Researcher: The target is D-glycerate 2-kinase from Alphaproteobacteria, possibly just one domain. The site is a largely hydrophobic patch of helix and strand, bordered by loops.

Target sequence: MAESNSLTLIATPFFALEAAADVARRAGVTPIILGDALEGESCSAGTLFAGMARSVRQHGQPVVAPAVLLSGGETTVTIRPGEKPGKGGRNTEFLLACAQNLAGEAGIWGMAGDSDGIDGTEDAAGALIGPQTLARGAALGLSAEDFLKRHDSYSYFKKLDDLVMTGPTLTNVNDIRMILVL

Starting 74-residue minibinder: MSPFERFKEVYRRWKRGEISDEEASREMFAILEEAAERVLEEEAEDEEEGDEDFRAMFLLYLIQYAQVRAQRRR

Predicted complex (target, then binder):
């Protein structure tokens, strides 16, 4: 098959994950690279990562905090027939699902997005979550569940002012997902 | 001032609208570049609740910056 299907495995270059891990280590944070080509439904991935982060915090497994779970690869957001989705992206949906499942658990933060620059595309933006994300959303009248159902997760983080600032870039960048446990 | 304290100050000013997005981006990434080159010491000054959130944010930005930097150097 000469088509670039193997190249469309939307992988984060492993050397980039290694560089992230090196800096985490130097900062006293134990990194775990879960993979450079993780795929699947964004909200499902968020649920799984929440469980793993909780295990780190509560049980020291697979590693003892402070730790950071790192992964690359492009997850997907499946739109049901007849739905009119909002402004959702794979990484913001991952984060919102993760935050919902963490339910404000202390000591767990996350960041996910492309390392794309400021070329203006909303799909390049990332977001942040922490123990106060859902409470801050509720104070503004925002329901994480509703935004997830509408695939409108970008708007949730924009309204919270929790979108990540990115530096300039001239090229597409690969997804990275990080869950930090302190 | 440590890179963390400088990051926290720039981030606060940015969120308050005291500096532009462009100025904040430039200042934050300069701080992150310096931090990425240094051994970060865990100065256990105070662990105020708000400082924990800023420290987590700093670490996440720093770790993200590291992978971006690695890709740009290639």
């Amino acid at each position: 098959m000469a088509e670039s299907n193997s190249l469309t495995l939307i992988a984060t270059p492993f050397f980039a994950l290694e560089a992230a891990a090196d800096v985490a280590r130097r900062a006293g944070v134990t990194p775990i690279i879960l993979g450079d080509a993780l795929e699947g439904e964004s909200c499902s991935a968020g649920t799984l990562f929440a469980g793993m982060a909780r295990s780190v915090r509560q049980h020291g497994q697979p590693v003892v905090a402070p730790a950071v779970l790192l992964s690359g690869g492009e997850t997907t957001v499946t739109i049901r027939p007849g739905e009119k989705p909002g402004k959702g992206g794979r990484n913001t949906e991952f984060l919102l699902a993760c935050a919902q499942n963490l339910a404000g658990e202390a000591g767990i933060w996350g960041m996910a997005g492309d390392s794309d620059g400021i070329d203006g595309t909303e799909d390049a933006a990332g977001a942040l979550i922490g123990p106060q994300t859902l409470a801050r959303g509720a104070a503004l009248g925002l329901s994480a569940e509703d935004f997830l159902k509408r695939h409108d997760s970008y708007s949730y983080f924009k309204k919270l002012d929790d979108l990540v600032m990115t530096g300039p870039t001239l090229t597409n960048v690969n997804d990275i997902r990080m869950i930090l446990v302190l | 001032m440590s890179p963390f304290e400088r990051f926290k100050e720039v981030y606060r000013r940015w969120k308050r609208g005291e500096i532009s997005d462009e100025e904040a981006s430039r200042e934050m990434f300069a701080i992150l570049e310096e931090a990425a080159e240094r051994v970060l010491e865990e100065e256990a000054e105070d662990e105020e609740e708000g400082d924990e959130d800023f420290r987590a944010m700093f670490l996440l930005y720093l770790i993200q910056y590291a992978q971006v930097r690695a890709q740009r150097r290639r």

Modeller: Every structure and binding outcome here is computed from a model's assessment of the interface, not measured. Each trial mutates the incumbent, the best design so far. Mutated residues are the binder's, and their partners are the target's.

Researcher: The first trial is S25L+A66L+V68S. The original residues touch M165, V23 and S115, respectively.

Modeller: Predicted affinity decreases sharply, and no reliable pose emerges. Leucine may crowd a space sized for a smaller residue, but no mutation is isolated.

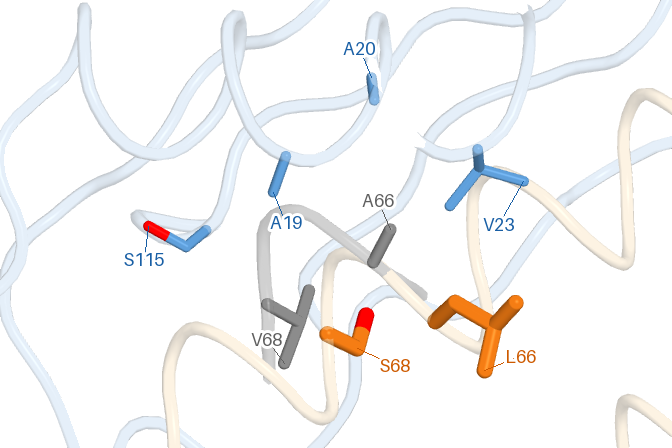
A66L and V68S near target V23 and S115, with old side chains gray, new ones orange and target residues blue. Throughout, dashed lines are the polar contacts of just the one model drawn; only those that persist from model to model count as bonds in the text.

Researcher: What about L40R+E49K+L60I? L40 touches A27, E49 has no steady partner, and L60 lies against W109, G110, M111 and L180.

Modeller: It scores far below the incumbent, with its placement uncertain. Arginine may suit the nonpolar A27 contact poorly, and isoleucine branches closer to the backbone than leucine, which could disturb packing.

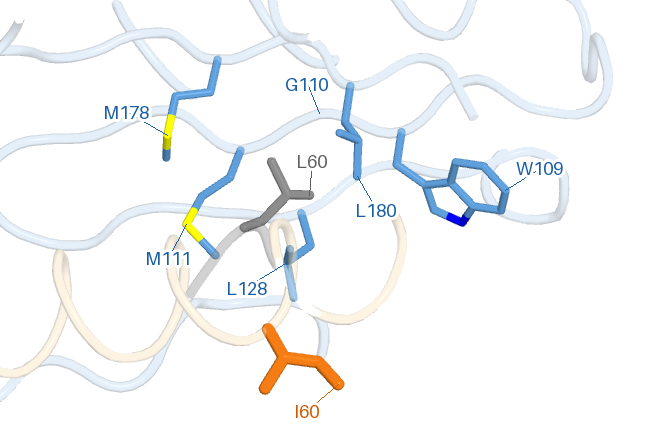
L60I overlaid on the earlier pose, near target W109, M111 and L180.

Researcher: L60V+Y61F+Q64F? Alongside L60, Y61 touches M111, V164 and M165, hydrogen-bonding to the M165 backbone. Q64 meets M111 and M178.

Modeller: Predicted binding is greatly reduced. F64 adds I176, but V60 loses W109 and G110, and F61, lacking a hydroxyl, loses M165. Binder D53 also drops its hydrogen bond to W109. These losses probably outweigh the gain.

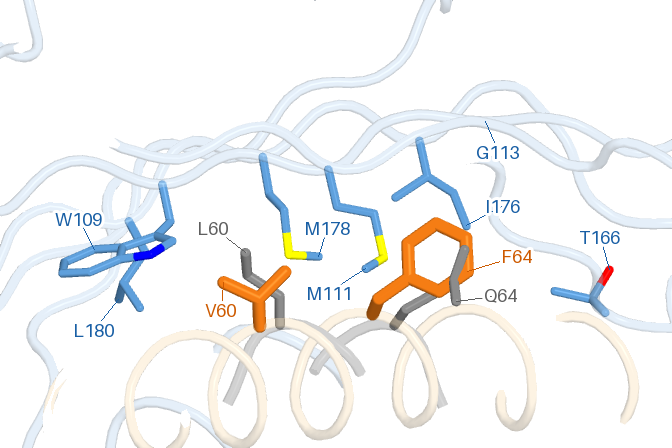
L60V and Q64F near target W109, M111, I176 and M178.

Researcher: D21G+L59F+I63K? D21 grazes M165, L59 contacts V29 and L180, and I63 nestles among target A20, A24, V68 and M178.

Modeller: The combination is predicted to be strongly deleterious and has no dependable pose. Burying lysine among nonpolar residues is a plausible cause.

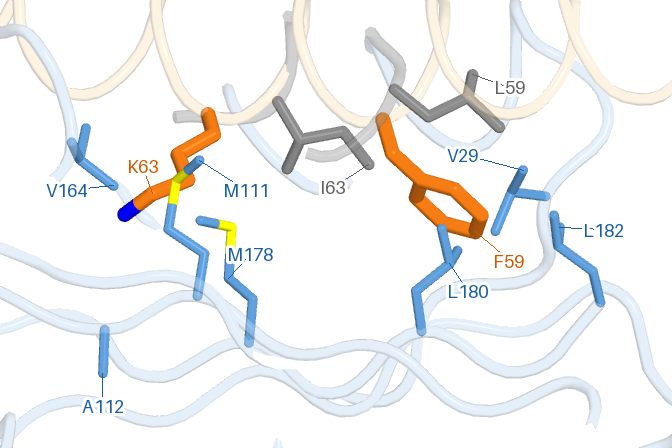
L59F and I63K overlaid on the earlier pose, near target V29, M178 and L180.

Researcher: Y11V+M57L+V68Y? Y11 brushes L128, M57 rests on it, and binder V68 meets S115.

Modeller: This is far inferior by the score. V11 has no steady partner, L57 keeps L128, and Y68 reaches L170. The pose shifts, perhaps to accommodate tyrosine, and binder S25 and M28 leave M165.

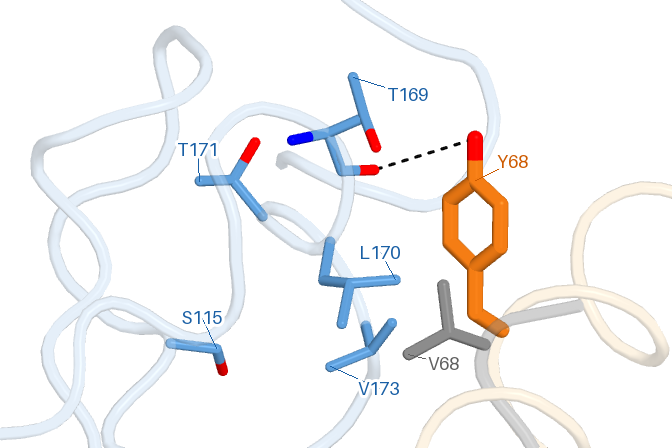
V68Y near target S115 and L170.

Researcher: R38G+L40F+L60E? R38 skims target R26, L40 touches A27, and L60 sits by W109 and M111.

Modeller: Predicted affinity falls steeply, leaving no trustworthy pose. Glutamate brings charge to a greasy surface and glycine can loosen a helix, so either could contribute.

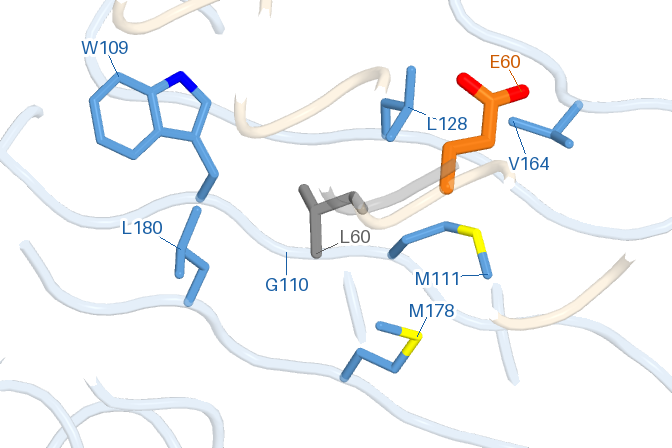
L60E near target W109, M111 and L180.

Researcher: E37M+A56G+A66V? E37 lightly touches target R26, A56 meets W109, and A66 meets V23.

Modeller: The variant scores far lower, and its pose is unresolved. Glycine and valine both favor helices less than alanine does, which may weaken the binder's fourth helix.

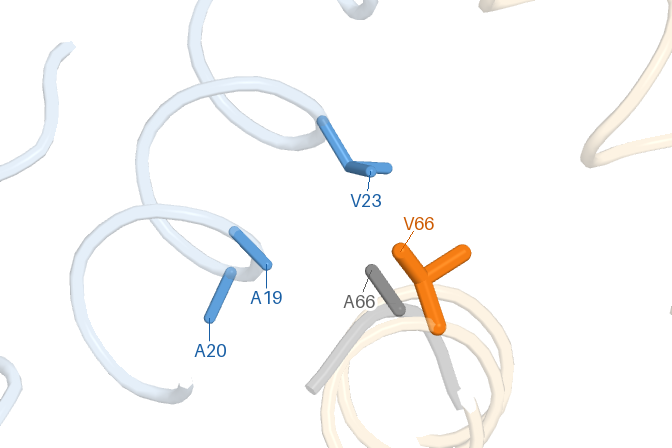
A66V near target A19, A20 and V23.

Researcher: L60K+I63R+Q67W? L60 and I63 occupy their nonpolar patches, while Q67 touches A16 and I176.

Modeller: Predicted binding is much reduced, again without a credible pose. Two positive charges facing hydrophobic surface probably cost heavily, obscuring whatever tryptophan does.

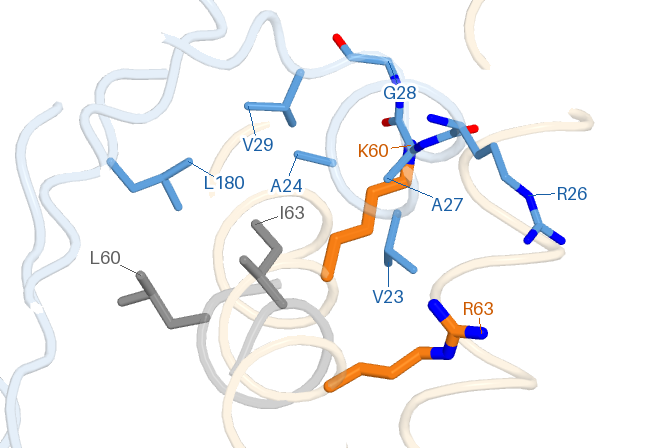
L60K and I63R overlaid on the earlier pose, near target V23, A24 and L180.

Researcher: W14V+L60I+A70L? W14 touches M165, L60 spans W109, G110, M111 and L180, and A70 touches F15.

Modeller: It scores well below the incumbent. All those contacts survive, and L70 adds A19. Binder S25, M57 and L59 lose M165, L128 and V29, but other contacts form, so the size of the drop is unexplained.

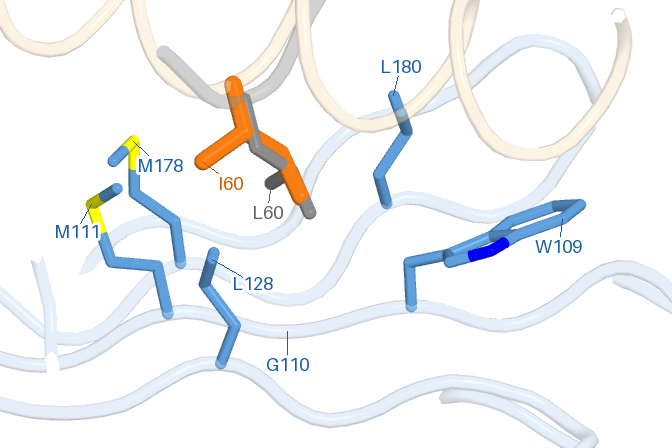
L60I near target W109, G110, M111 and L180.

Researcher: D21F+M57F+Q67S? D21 grazes M165, M57 contacts L128, and Q67 contacts A16 and I176.

Modeller: Predicted affinity increases, making this the incumbent. F57 and S67 keep the same partners, while F21 covers L128 and D161 through V164, with a backbone hydrogen bond to D161. The pose shifts: binder E37 gains a salt bridge to target R26, and binder K15 loses its bridge to D161. Burying the F21 ring plausibly helps, though credit is shared.

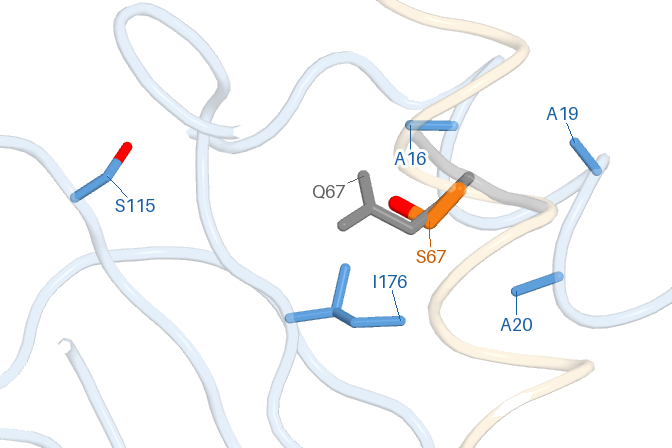
Q67S near target A16 and I176.

Researcher: F21Y+E52W+Y61L? F21 holds that loop patch, E52 touches W109 and L182, and Y61 now touches M111.

Modeller: These are predicted to be highly deleterious together. W52 and L61 keep their partners, but Y21 relocates to D123 and M165, hydrogen-bonding to the G167 backbone. Its hydroxyl may be poorly tolerated where phenylalanine sat.

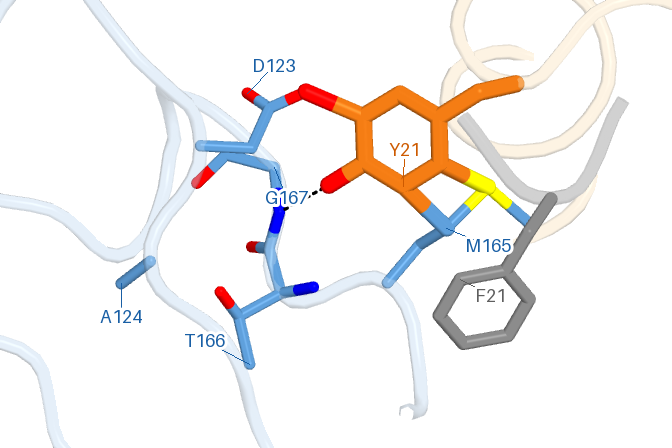
F21Y near target D123, M165 and G167, with the old binder overlaid on the new pose.

Researcher: E43Y+S67F+V68I? E43 has no steady partner, S67 touches A16 and I176, and binder V68 now touches L170.

Modeller: This is superior by the score and becomes the incumbent. Y43 reaches A27, I68 meets T169, and F67 contacts T12, A16, L17, N174, D175 and I176. The ring probably fills space that serine left empty, although all three mutations may contribute.

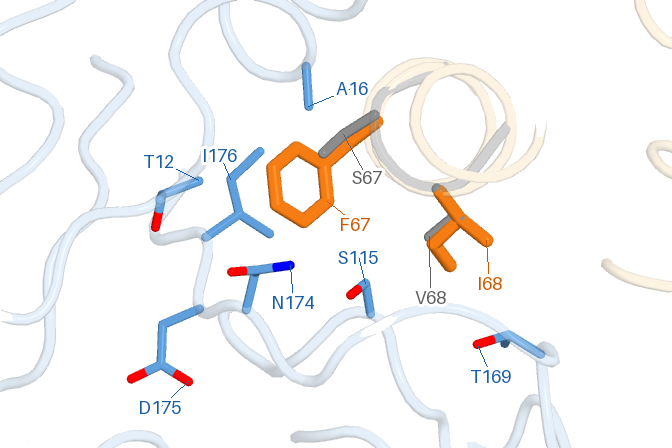
S67F and V68I near target T12, A16, T169 and I176.

Researcher: L60I+Y61K+I68L? L60 now touches M178 as well, Y61 touches M111 and V164, and I68 touches T169.

Modeller: Predicted affinity decreases substantially. I60 loses G110 and M178, K61 loses V164, and L68 only brushes L170 and V173. The pose shifts, taking binder F21 off L128 and D161. Looser central packing may be unsettling the edge.

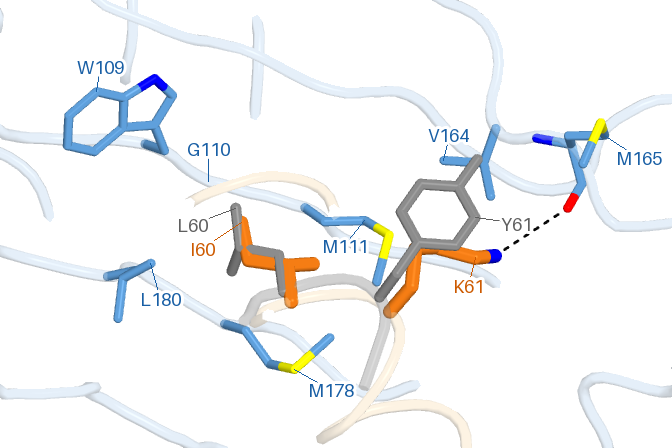
L60I and Y61K near target M111, V164 and M178.

Researcher: E22G+Y61W+R74F? E22 touches M165 and forms a salt bridge with K158, but lies near the like-charged D161. Y61 contacts M111 and V164, and R74 contacts F15.

Modeller: Predicted binding is essentially unchanged, so the incumbent stays. W61 adds T166, F74 has no steady partner, and G22 sheds both attraction and repulsion. Gains and losses may cancel.

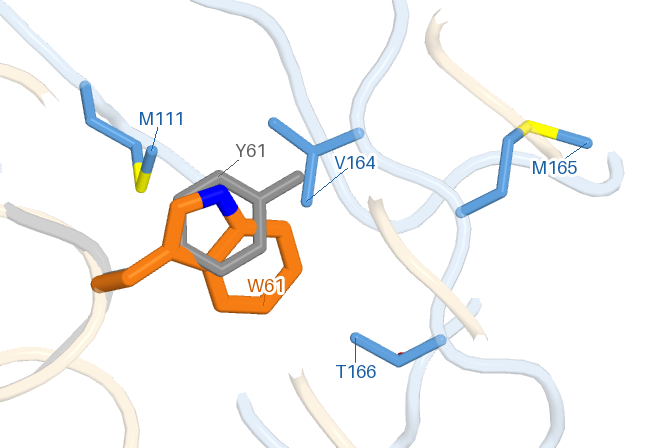
Y61W near target M111, V164 and T166.

Researcher: E37L+L60N+Q71Y? E37 pairs with target R26, L60 covers its hydrophobic patch, and Q71 touches F15 and A16 and hydrogen-bonds to N174.

Modeller: It scores below the incumbent. Y71 keeps the hydrogen bond and trades F15 for P13, but L37 cannot form the salt bridge and N60 retains only M111. Those two losses are the likelier causes.

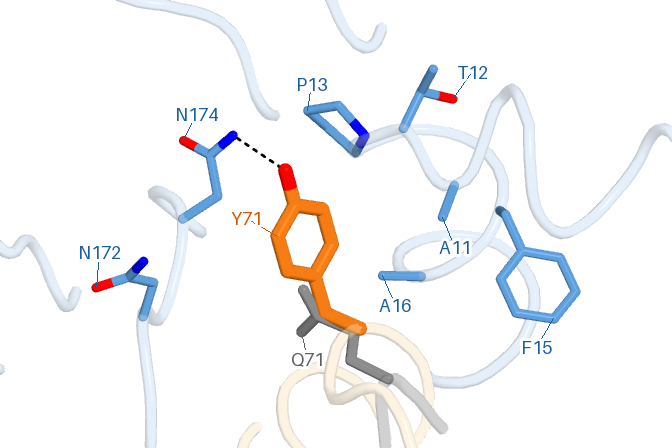
Q71Y near target P13, F15, A16 and N174.

Researcher: R26D+F29Y+F67H? Binder R26 touches M165 and forms a salt bridge with D123, F29 touches T166, and F67 sits between A16 and I176.

Modeller: Predicted binding is reduced. Y29 adds V164, but D26 loses the bridge and H67 loses T12 and D175. Charge reversal and a smaller, more polar ring may both cost something.

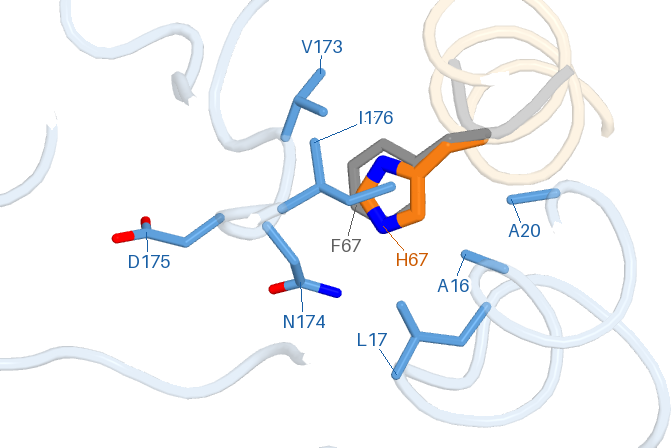
F67H near target A16, L17, N174 and I176.

Researcher: Which design is best overall, and what does this target want?

Modeller: The best by prediction carries D21F+E43Y+M57F+Q67F+V68I relative to the start, and its modelled interface is confident.

Final sequence: MSPFERFKEVYRRWKRGEISFEEASREMFAILEEAAERVLEEYAEDEEEGDEDFRAFFLLYLIQYAFIRAQRRR

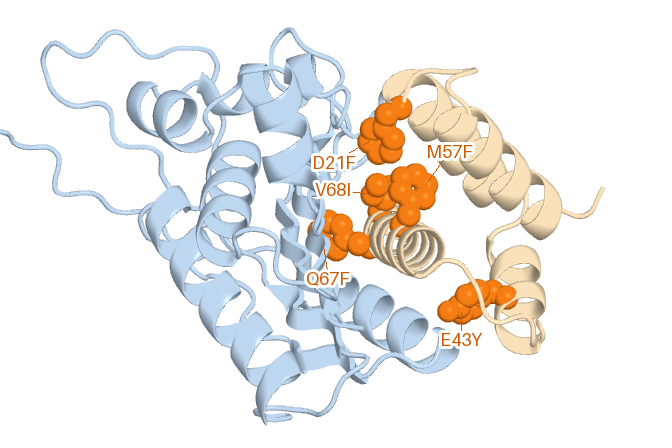
The final complex, with the target pale blue, the binder pale orange and side chains differing from the start as orange spheres.

Modeller: The predictions favor a hydrophobic face on the binder's fourth helix: L60 on target W109, M111 and L180, I63 on target A20, A24 and M178, and L59 on target V29. They also favor an aromatic at binder position 61, alanine at 56 and 66, and phenylalanine at 21 and 67, against the target's D161–V164 loop and A16/I176 patch, respectively. Charge appears best placed at the rim, pairing binder E37 with target R26 and binder R26 with target D123.

They argue against charge at binder positions 60 and 63, and against replacing L60 even with isoleucine or valine. Because the mutations always come in groups, each preference remains an inference.